# Editing a minibinder against a bacterial DUF4325 protein

A threonine stands at the start of a helix in this bacterial DUF4325 domain-containing protein, with a charged patch to one side and a leucine-bearing helix to the other. This site was the target of a helical minibinder of 90 residues.

Target sequence, possibly one domain of the full protein: MKIVIKDTFSKDYITREAGEKLRNMIIQSNEVLTIDFSNTKIASTSFFDEAFAKLSDEKIQKKWKDFICIININELDKKLLIQITKNRNVDLF

Starting binder: HKKEKKKKFKKYAKKLAKKLAKLFIKLAKKEKDKEKKKDIMMDVLDIFLFELYKYIDENIEEEDHEEFKMIAFAILVPLNNFMNAYIANQ

Predicted structure:
């Protein structure tokens, strides 16, 4: 299954609300999710925290790097994502 | 000159990081729950980036924005590590 961030969240993909929605989609999925960051510039700790780092708080725990495939993420956003998820001990790479 | 703009930006960013580190301590001290302390930490990081991106938009040529955003990230890292260490020692 593939989620294209720009298509799914339109202009508001940098909010905590958008991040929470994405986290719920991840939790509800029964299959590997490919999350495509094409044409986005997130540059937001809040979105990455809500969407990915807070997976640490969910009842269902998985090896998230085996279920989440992140593609087309720019260098800055990837660095932010790695740092933010590390803050809550979530490993996506 | 670009080198002078980098020096000025770094000085501003480091001053902001120190100010936000103090704000973090003030807010996190009042909060007993470590997970809520992490929420405060993430909000502080968000404020840090927001203020630096505003500075970049107002003062830096568009062709240099990505480079300066990377500098902002480099300064974010020690602020992030400080707040994590603070939480871990509570």
């Amino acid at each position: 299954m593939k989620i294209v961030i720009k298509d799914t969240f339109s202009k508001d993909y940098i909010t905590r609300e958008a991040g929470e929605k994405l986290r719920n989609m991840i939790i509800q999925s029964n299959e590997v999710l490919t999350i495509d960051f094409s044409n986005t510039k997130i540059a937001s700790t809040s979105f990455f925290d809500e969407a990915f780092a807070k997976l640490s708080d969910e009842k269902i725990q998985k090896k998230w790097k085996d279920f989440i495939c992140i593609i087309n993420i720019n260098e800055l956003d990837k660095k932010l994502l790695i740092q933010i998820t590390k803050n809550r001990n979530v490993d996506l790479f | 000159h670009k080198k002078e703009k980098k020096k000025k930006f770094k000085k501003y960013a480091k001053k902001l990081a120190k100010k936000l580190a103090k704000l973090f301590i003030k807010l996190a001290k009042k909060e007993k729950d470590k997970e809520k302390k992490k929420d405060i930490m993430m909000d502080v990081l968000d404020i840090f980036l927001f203020e630096l991106y505003k500075y970049i938009d107002e003062n830096i040529e568009e062709e240099d924005h990505e480079e300066f955003k990377m500098i902002a990230f480099a300064i974010l890292v020690p602020l992030n590590n400080f707040m994590n260490a603070y939480i871990a020692n509570q």

The binder's second helix lay across that threonine, target T45, and reached the charged patch around R16, K54 and R88. Its third helix ran along target L76, K79, L80 and Q83.

All structures and outcomes here were computed by a prediction model, and none was measured at the bench. Each mutant was compared with the current lead, initially the starting binder. Edits always name binder residues.

## L45K

Binder L45, in the second helix, rested against target T45. With lysine in its place, the mutant scored below the current lead.

The lysine still touched T45 and added a hydrogen bond to target Q83, while binder D39 gained a salt bridge to target R16. These polar gains apparently did not make up for putting a charge where a nonpolar side chain had been.

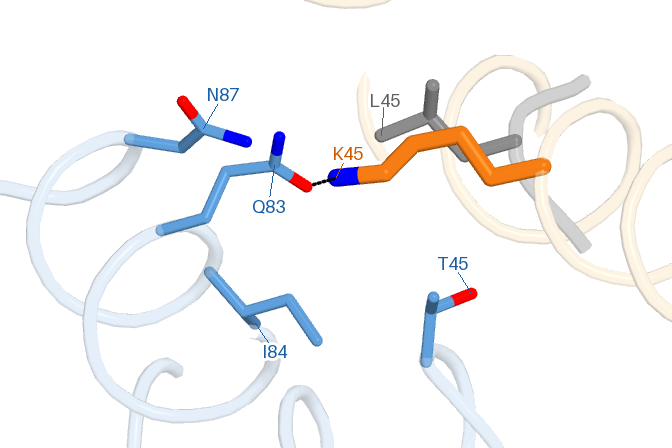
L45K beside target T45, Q83, I84 and N87, with the old side chain in gray, the new one in orange and target residues in blue. Throughout, dashed lines are the polar contacts of just the one model drawn; only those that persist from model to model count as bonds in the text.

## L76Y

In the third helix, binder L76 only grazed target L80. Changing it to tyrosine left the ranking about the same, and the edit was not kept.

The larger ring reached target T45, L80 and Q83, although binder M42 lost its contact with target N87. There was evidently room for an aromatic side chain, but filling it brought no clear benefit.

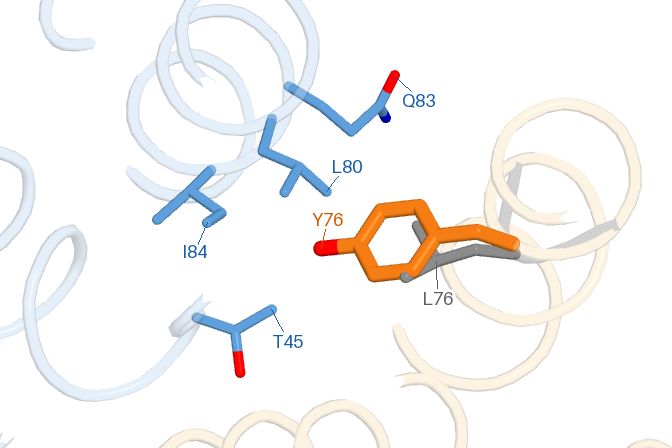
L76Y with target T45, L80, Q83 and I84.

## L45N

This edit replaced the binder leucine lying on target T45 with asparagine, similar in size but polar. The calculation disfavored it.

Asparagine kept the T45 contact, and binder N80 stopped packing against target Q83. An amide is probably a poor substitute for leucine's hydrocarbon surface, and asparagine is also less suited to a helix.

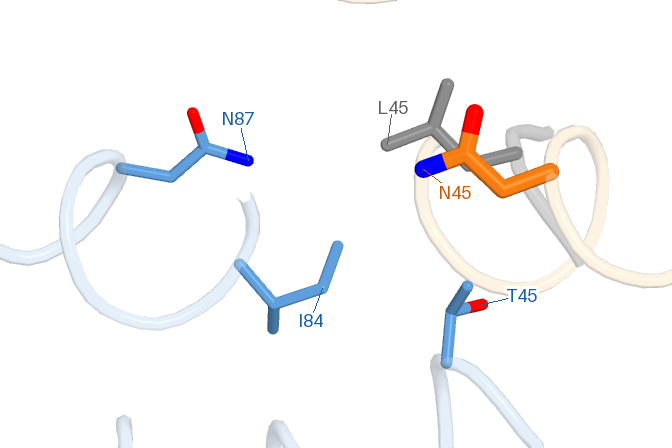
L45N with target T45, I84 and N87.

## L45S

Serine, small and polar, was next to replace binder L45 over target T45. This mutant ranked far lower than the current lead.

Serine also touched T45, so the identity of the partner did not explain the drop. It likely covered much less of the threonine and its surroundings than leucine had.

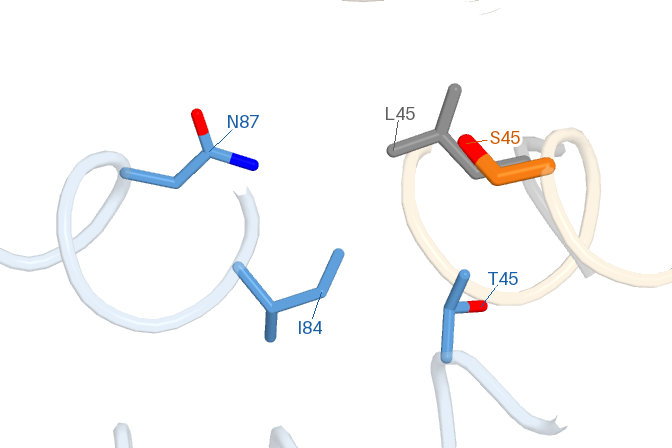
L45S with target T45, I84 and N87.

## L49A

One turn along the second helix, binder L49 packed against target L80. Trimmed to alanine, it gave a mutant that underperformed in silico.

Alanine no longer reached L80 and only brushed target A43. Since alanine suits helices well, the likelier cost was the loss of hydrophobic packing between the leucines.

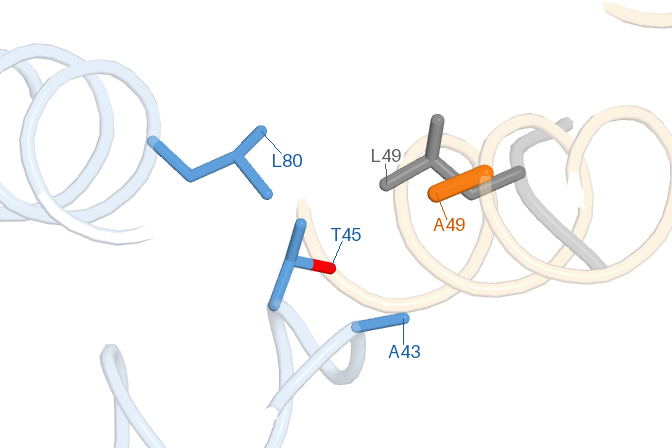
L49A with target A43, T45 and L80.

## A74D

Binder A74, in the third helix, had no lasting contact with the target. The aspartate mutant scored above the current lead and took its place.

D74 made no steady contact either, and its neighbor, binder F73, lost contact with target L76. The contacts did not account for the gain. An effect on the binder's own charge balance or helix placement was possible.

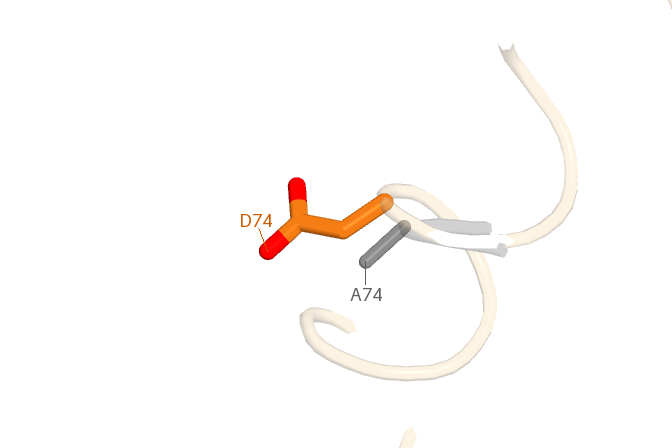
A74D, with no target residue near enough to be drawn.

## E35R

Binder E35, in the second helix, formed a salt bridge with target R88 while sitting near the like charge of target D57. Reversing its charge with arginine made little difference to the ranking, and the current lead stayed.

R35 made only glancing contact with D57 and R88, and binder K38 gained a hydrogen bond to the backbone of target N87. Between oppositely charged neighbors, the edit may have given up an attraction and a repulsion together.

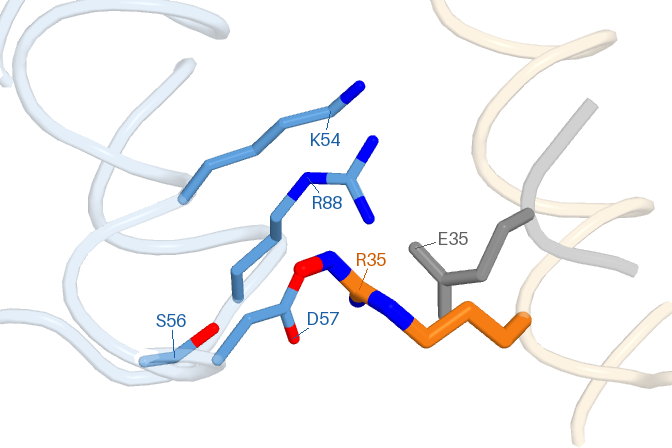
E35R with target K54, S56, D57 and R88.

## F73V

The ring of binder F73, in the third helix, lay across target K79, L80 and Q83. With valine there, the mutant was predicted to bind much more weakly.

Valine touched target L76, K79 and L80, and binder D74 gained a salt bridge to K79. Binder V77 now met target Q83, and binder M41 met N87. The interface seemed to adjust around the smaller residue without replacing the broad surface of the ring.

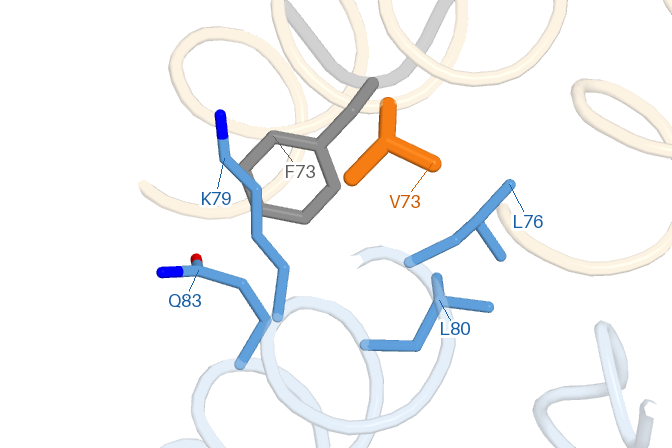
F73V with target L76, K79, L80 and Q83.

## Y12K

Binder Y12 belonged to the first helix and made no steady contact with the target. Lysine at this position outperformed the current lead in silico, so Y12K was carried forward alongside A74D.

K12 also stayed clear of the target, and no contacts changed elsewhere to explain the result. Lysine is a good helix former, so the benefit may have arisen within the binder.

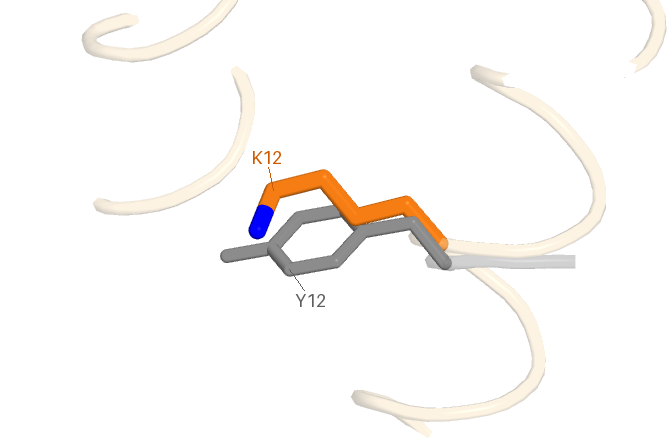
Y12K, which has no target residue close enough to show.

## F73T

In the current lead, binder F73 covered target L76, K79, L80 and Q83. Substituting threonine put the mutant far down the ranking.

Threonine lost Q83 but kept the other partners, and the salt bridge from binder D74 to target K79 appeared again. Valine and threonine differ in polarity but share a small, branched shape. Their similar outcomes suggested that losing the ring's bulk was the main cost.

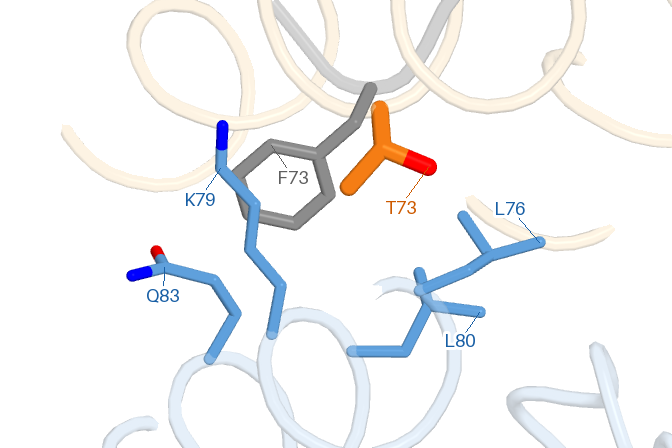
F73T with target L76, K79, L80 and Q83.

## L49A, repeated

Binder L49, still resting on target L80, was again changed to alanine, now in the Y12K/A74D background. The calculation strongly disfavored this mutant.

Alanine had no steady partner on the target. Farther away, binder K38 lost its packing on target R88, and binder D39 lost its backbone hydrogen bond to target R16. The larger penalty suggested that the cost of removing this leucine depended on the rest of the binder.

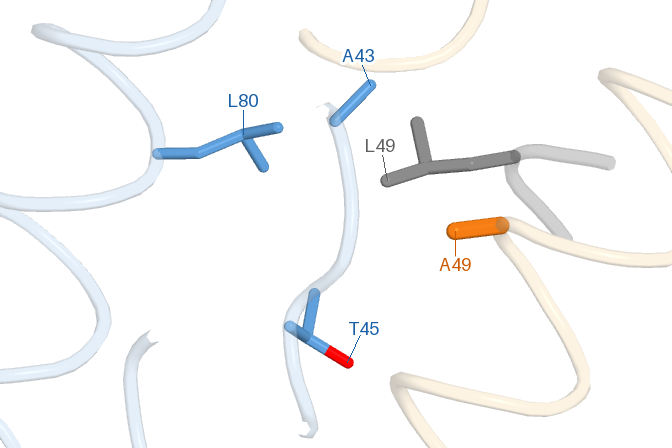
The repeated L49A edit with target A43, T45 and L80.

## K69V

Binder K69, in the third helix, leaned on target L76. The valine mutant scored about level with the current lead and was set aside.

Valine preserved the L76 contact. Lysine had probably been packing through its hydrocarbon stem, a role that valine could fill without the charge.

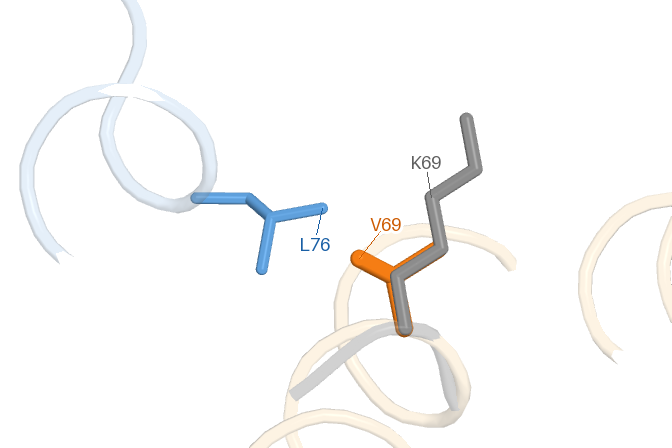
K69V with target L76.

## E35Q

Glutamine offered the shape of binder E35 without the charge that paired with target R88 and opposed target D57. The mutant ranked lower.

A hydrogen bond to R88 replaced the salt bridge. A weaker attraction would be a tempting explanation, but arginine had also given up that bridge with no clear penalty, albeit in an earlier lead. The contacts left the difference unresolved.

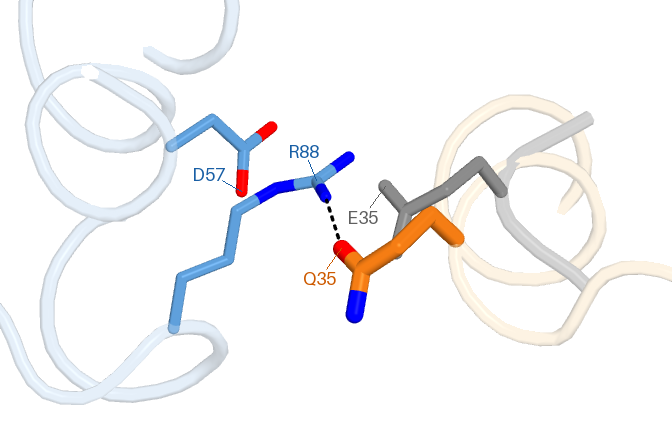
E35Q with target D57 and R88.

## L45V

Valine kept binder position 45 nonpolar while shortening the side chain that lay on target T45. It was predicted to bind more weakly than the current lead.

The T45 contact survived, and binder D46 gained a salt bridge to target R16, but binder E35 and K38 lost their contacts with target R88. Together with the lysine, asparagine and serine mutants, this suggested that the position needed leucine's reach as well as its nonpolar character.

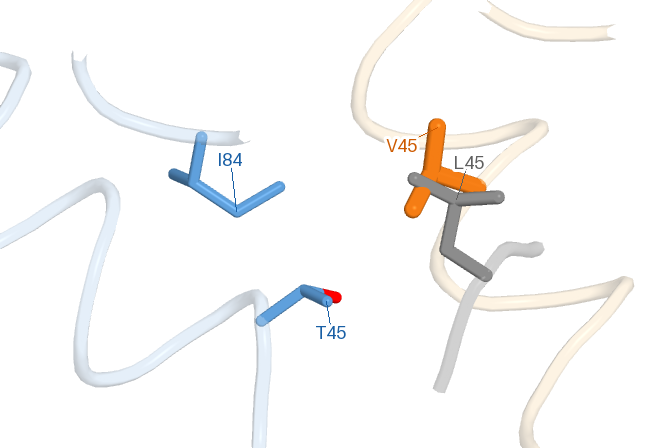
L45V with target T45 and I84.

## K38R

Binder K38, in the second helix, packed against target R88 despite their shared positive charge. The calculation favored arginine here, and Y12K/K38R/A74D became the current lead.

R38 remained near R88 but no longer packed on it, and binder N84 lost its hydrogen bond to target N87. No new contact explained the improvement. Arginine spreads its charge more widely than lysine, which may have made the positive neighbor easier to tolerate.

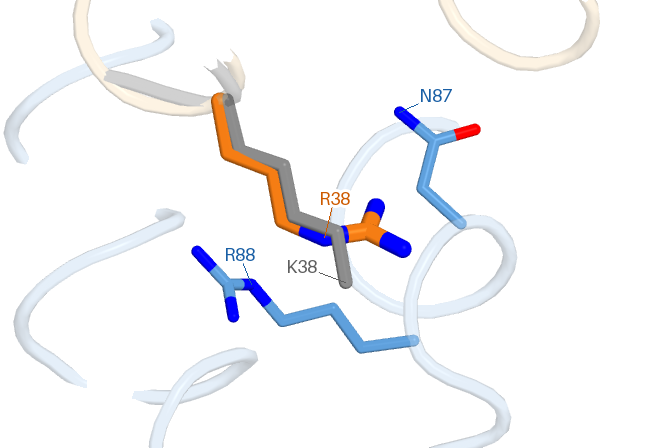
K38R with target N87 and R88.

## D46E

Binder D46, in the second helix, packed against target S44 and T45 and hydrogen-bonded to the side chains and backbone of target T45 and S46. Lengthening it to glutamate gave a mutant that scored far below the current lead.

Glutamate kept those hydrogen bonds but lost the packing, and binder D39 lost its packing and backbone hydrogen bond with target R16. A carboxylate suits the start of a helix, where backbone NH groups are exposed. The extra methylene probably allowed the same bonds only at the expense of a close fit.

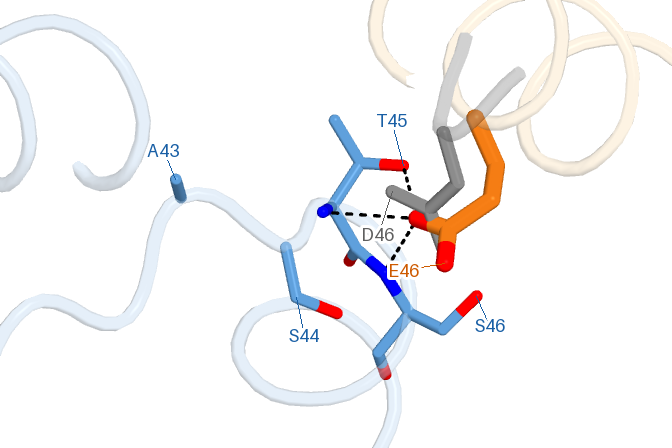
D46E with target A43, S44, T45 and S46.

## L49K

Here binder L49, the partner of target L80, became a long, charged lysine. The mutant underperformed in silico.

Lysine still reached L80 and hydrogen-bonded to the backbone of target A43. Binder Y53 lost its contact with A43, while binder F50 met target I42 and S44. Taken with the alanine mutants, this implied that the position called for a side chain both sizable and nonpolar.

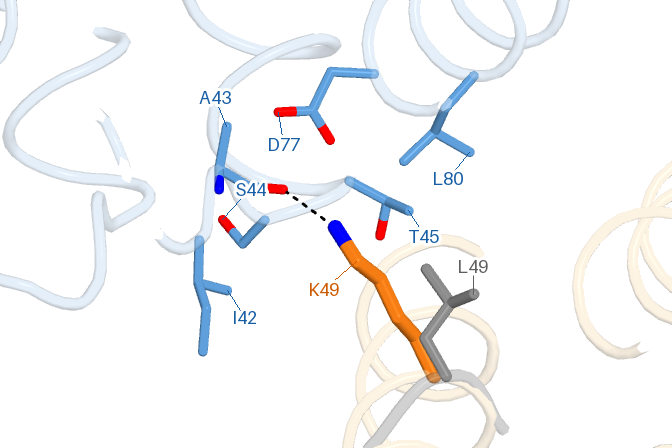
L49K with target I42, A43, S44, T45, D77 and L80.

## D39N

Binder D39, in the second helix, formed salt bridges with target R16 and K54 but also lay near the acidic D49 and E50. Its neutral counterpart, asparagine, ranked about the same and was not adopted.

N39 kept the packing and backbone hydrogen bond with R16 and hydrogen-bonded to it in place of the salt bridge. Binder E35 picked up target K54. The lost attractions and relieved repulsions may have roughly canceled.

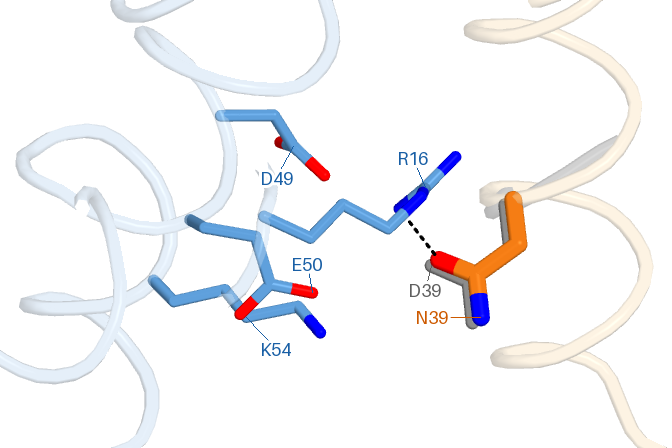
D39N with target R16, D49, E50 and K54.

## The final design

The best design was Y12K/K38R/A74D, which ranked far higher than the starting binder and had a confidently predicted interface.

Final sequence: HKKEKKKKFKKKAKKLAKKLAKLFIKLAKKEKDKEKKRDIMMDVLDIFLFELYKYIDENIEEEDHEEFKMIAFDILVPLNNFMNAYIANQ

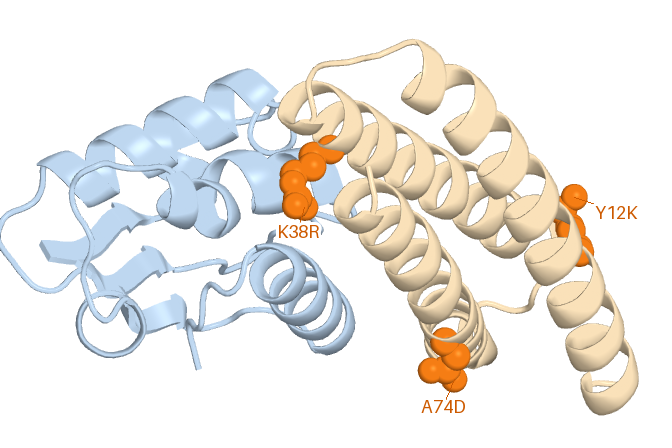
The final complex, with the target in pale blue, the binder in pale orange and the side chains changed from the start as orange spheres.

## What the predictions favored against this target

The calculations favored keeping the center of the interface intact. Binder position 46 preferred a short aspartate against target T45 and S46. Positions 45 and 49 preferred leucine, on target T45 and L80 respectively, and position 73 preferred a large phenylalanine ring across target K79, L80 and Q83. Binder M42 and M70 also packed on the target but were never varied.

Around this center there was more freedom. Binder position 69 accepted lysine or valine, 76 leucine or tyrosine, and 39 aspartate or asparagine. Position 35 tolerated glutamate or arginine, though glutamine was disfavored. The predicted gains came from arginine at 38, beside target R88, and from lysine at 12 and aspartate at 74, neither of which steadily touched the target. New contacts explained none of these gains.

The changes to avoid, according to the predictions, were smaller or more polar side chains at binder positions 45, 49 and 73, and a longer acid at 46. Extra hydrogen bonds or salt bridges did not rescue the mutants that disturbed this center.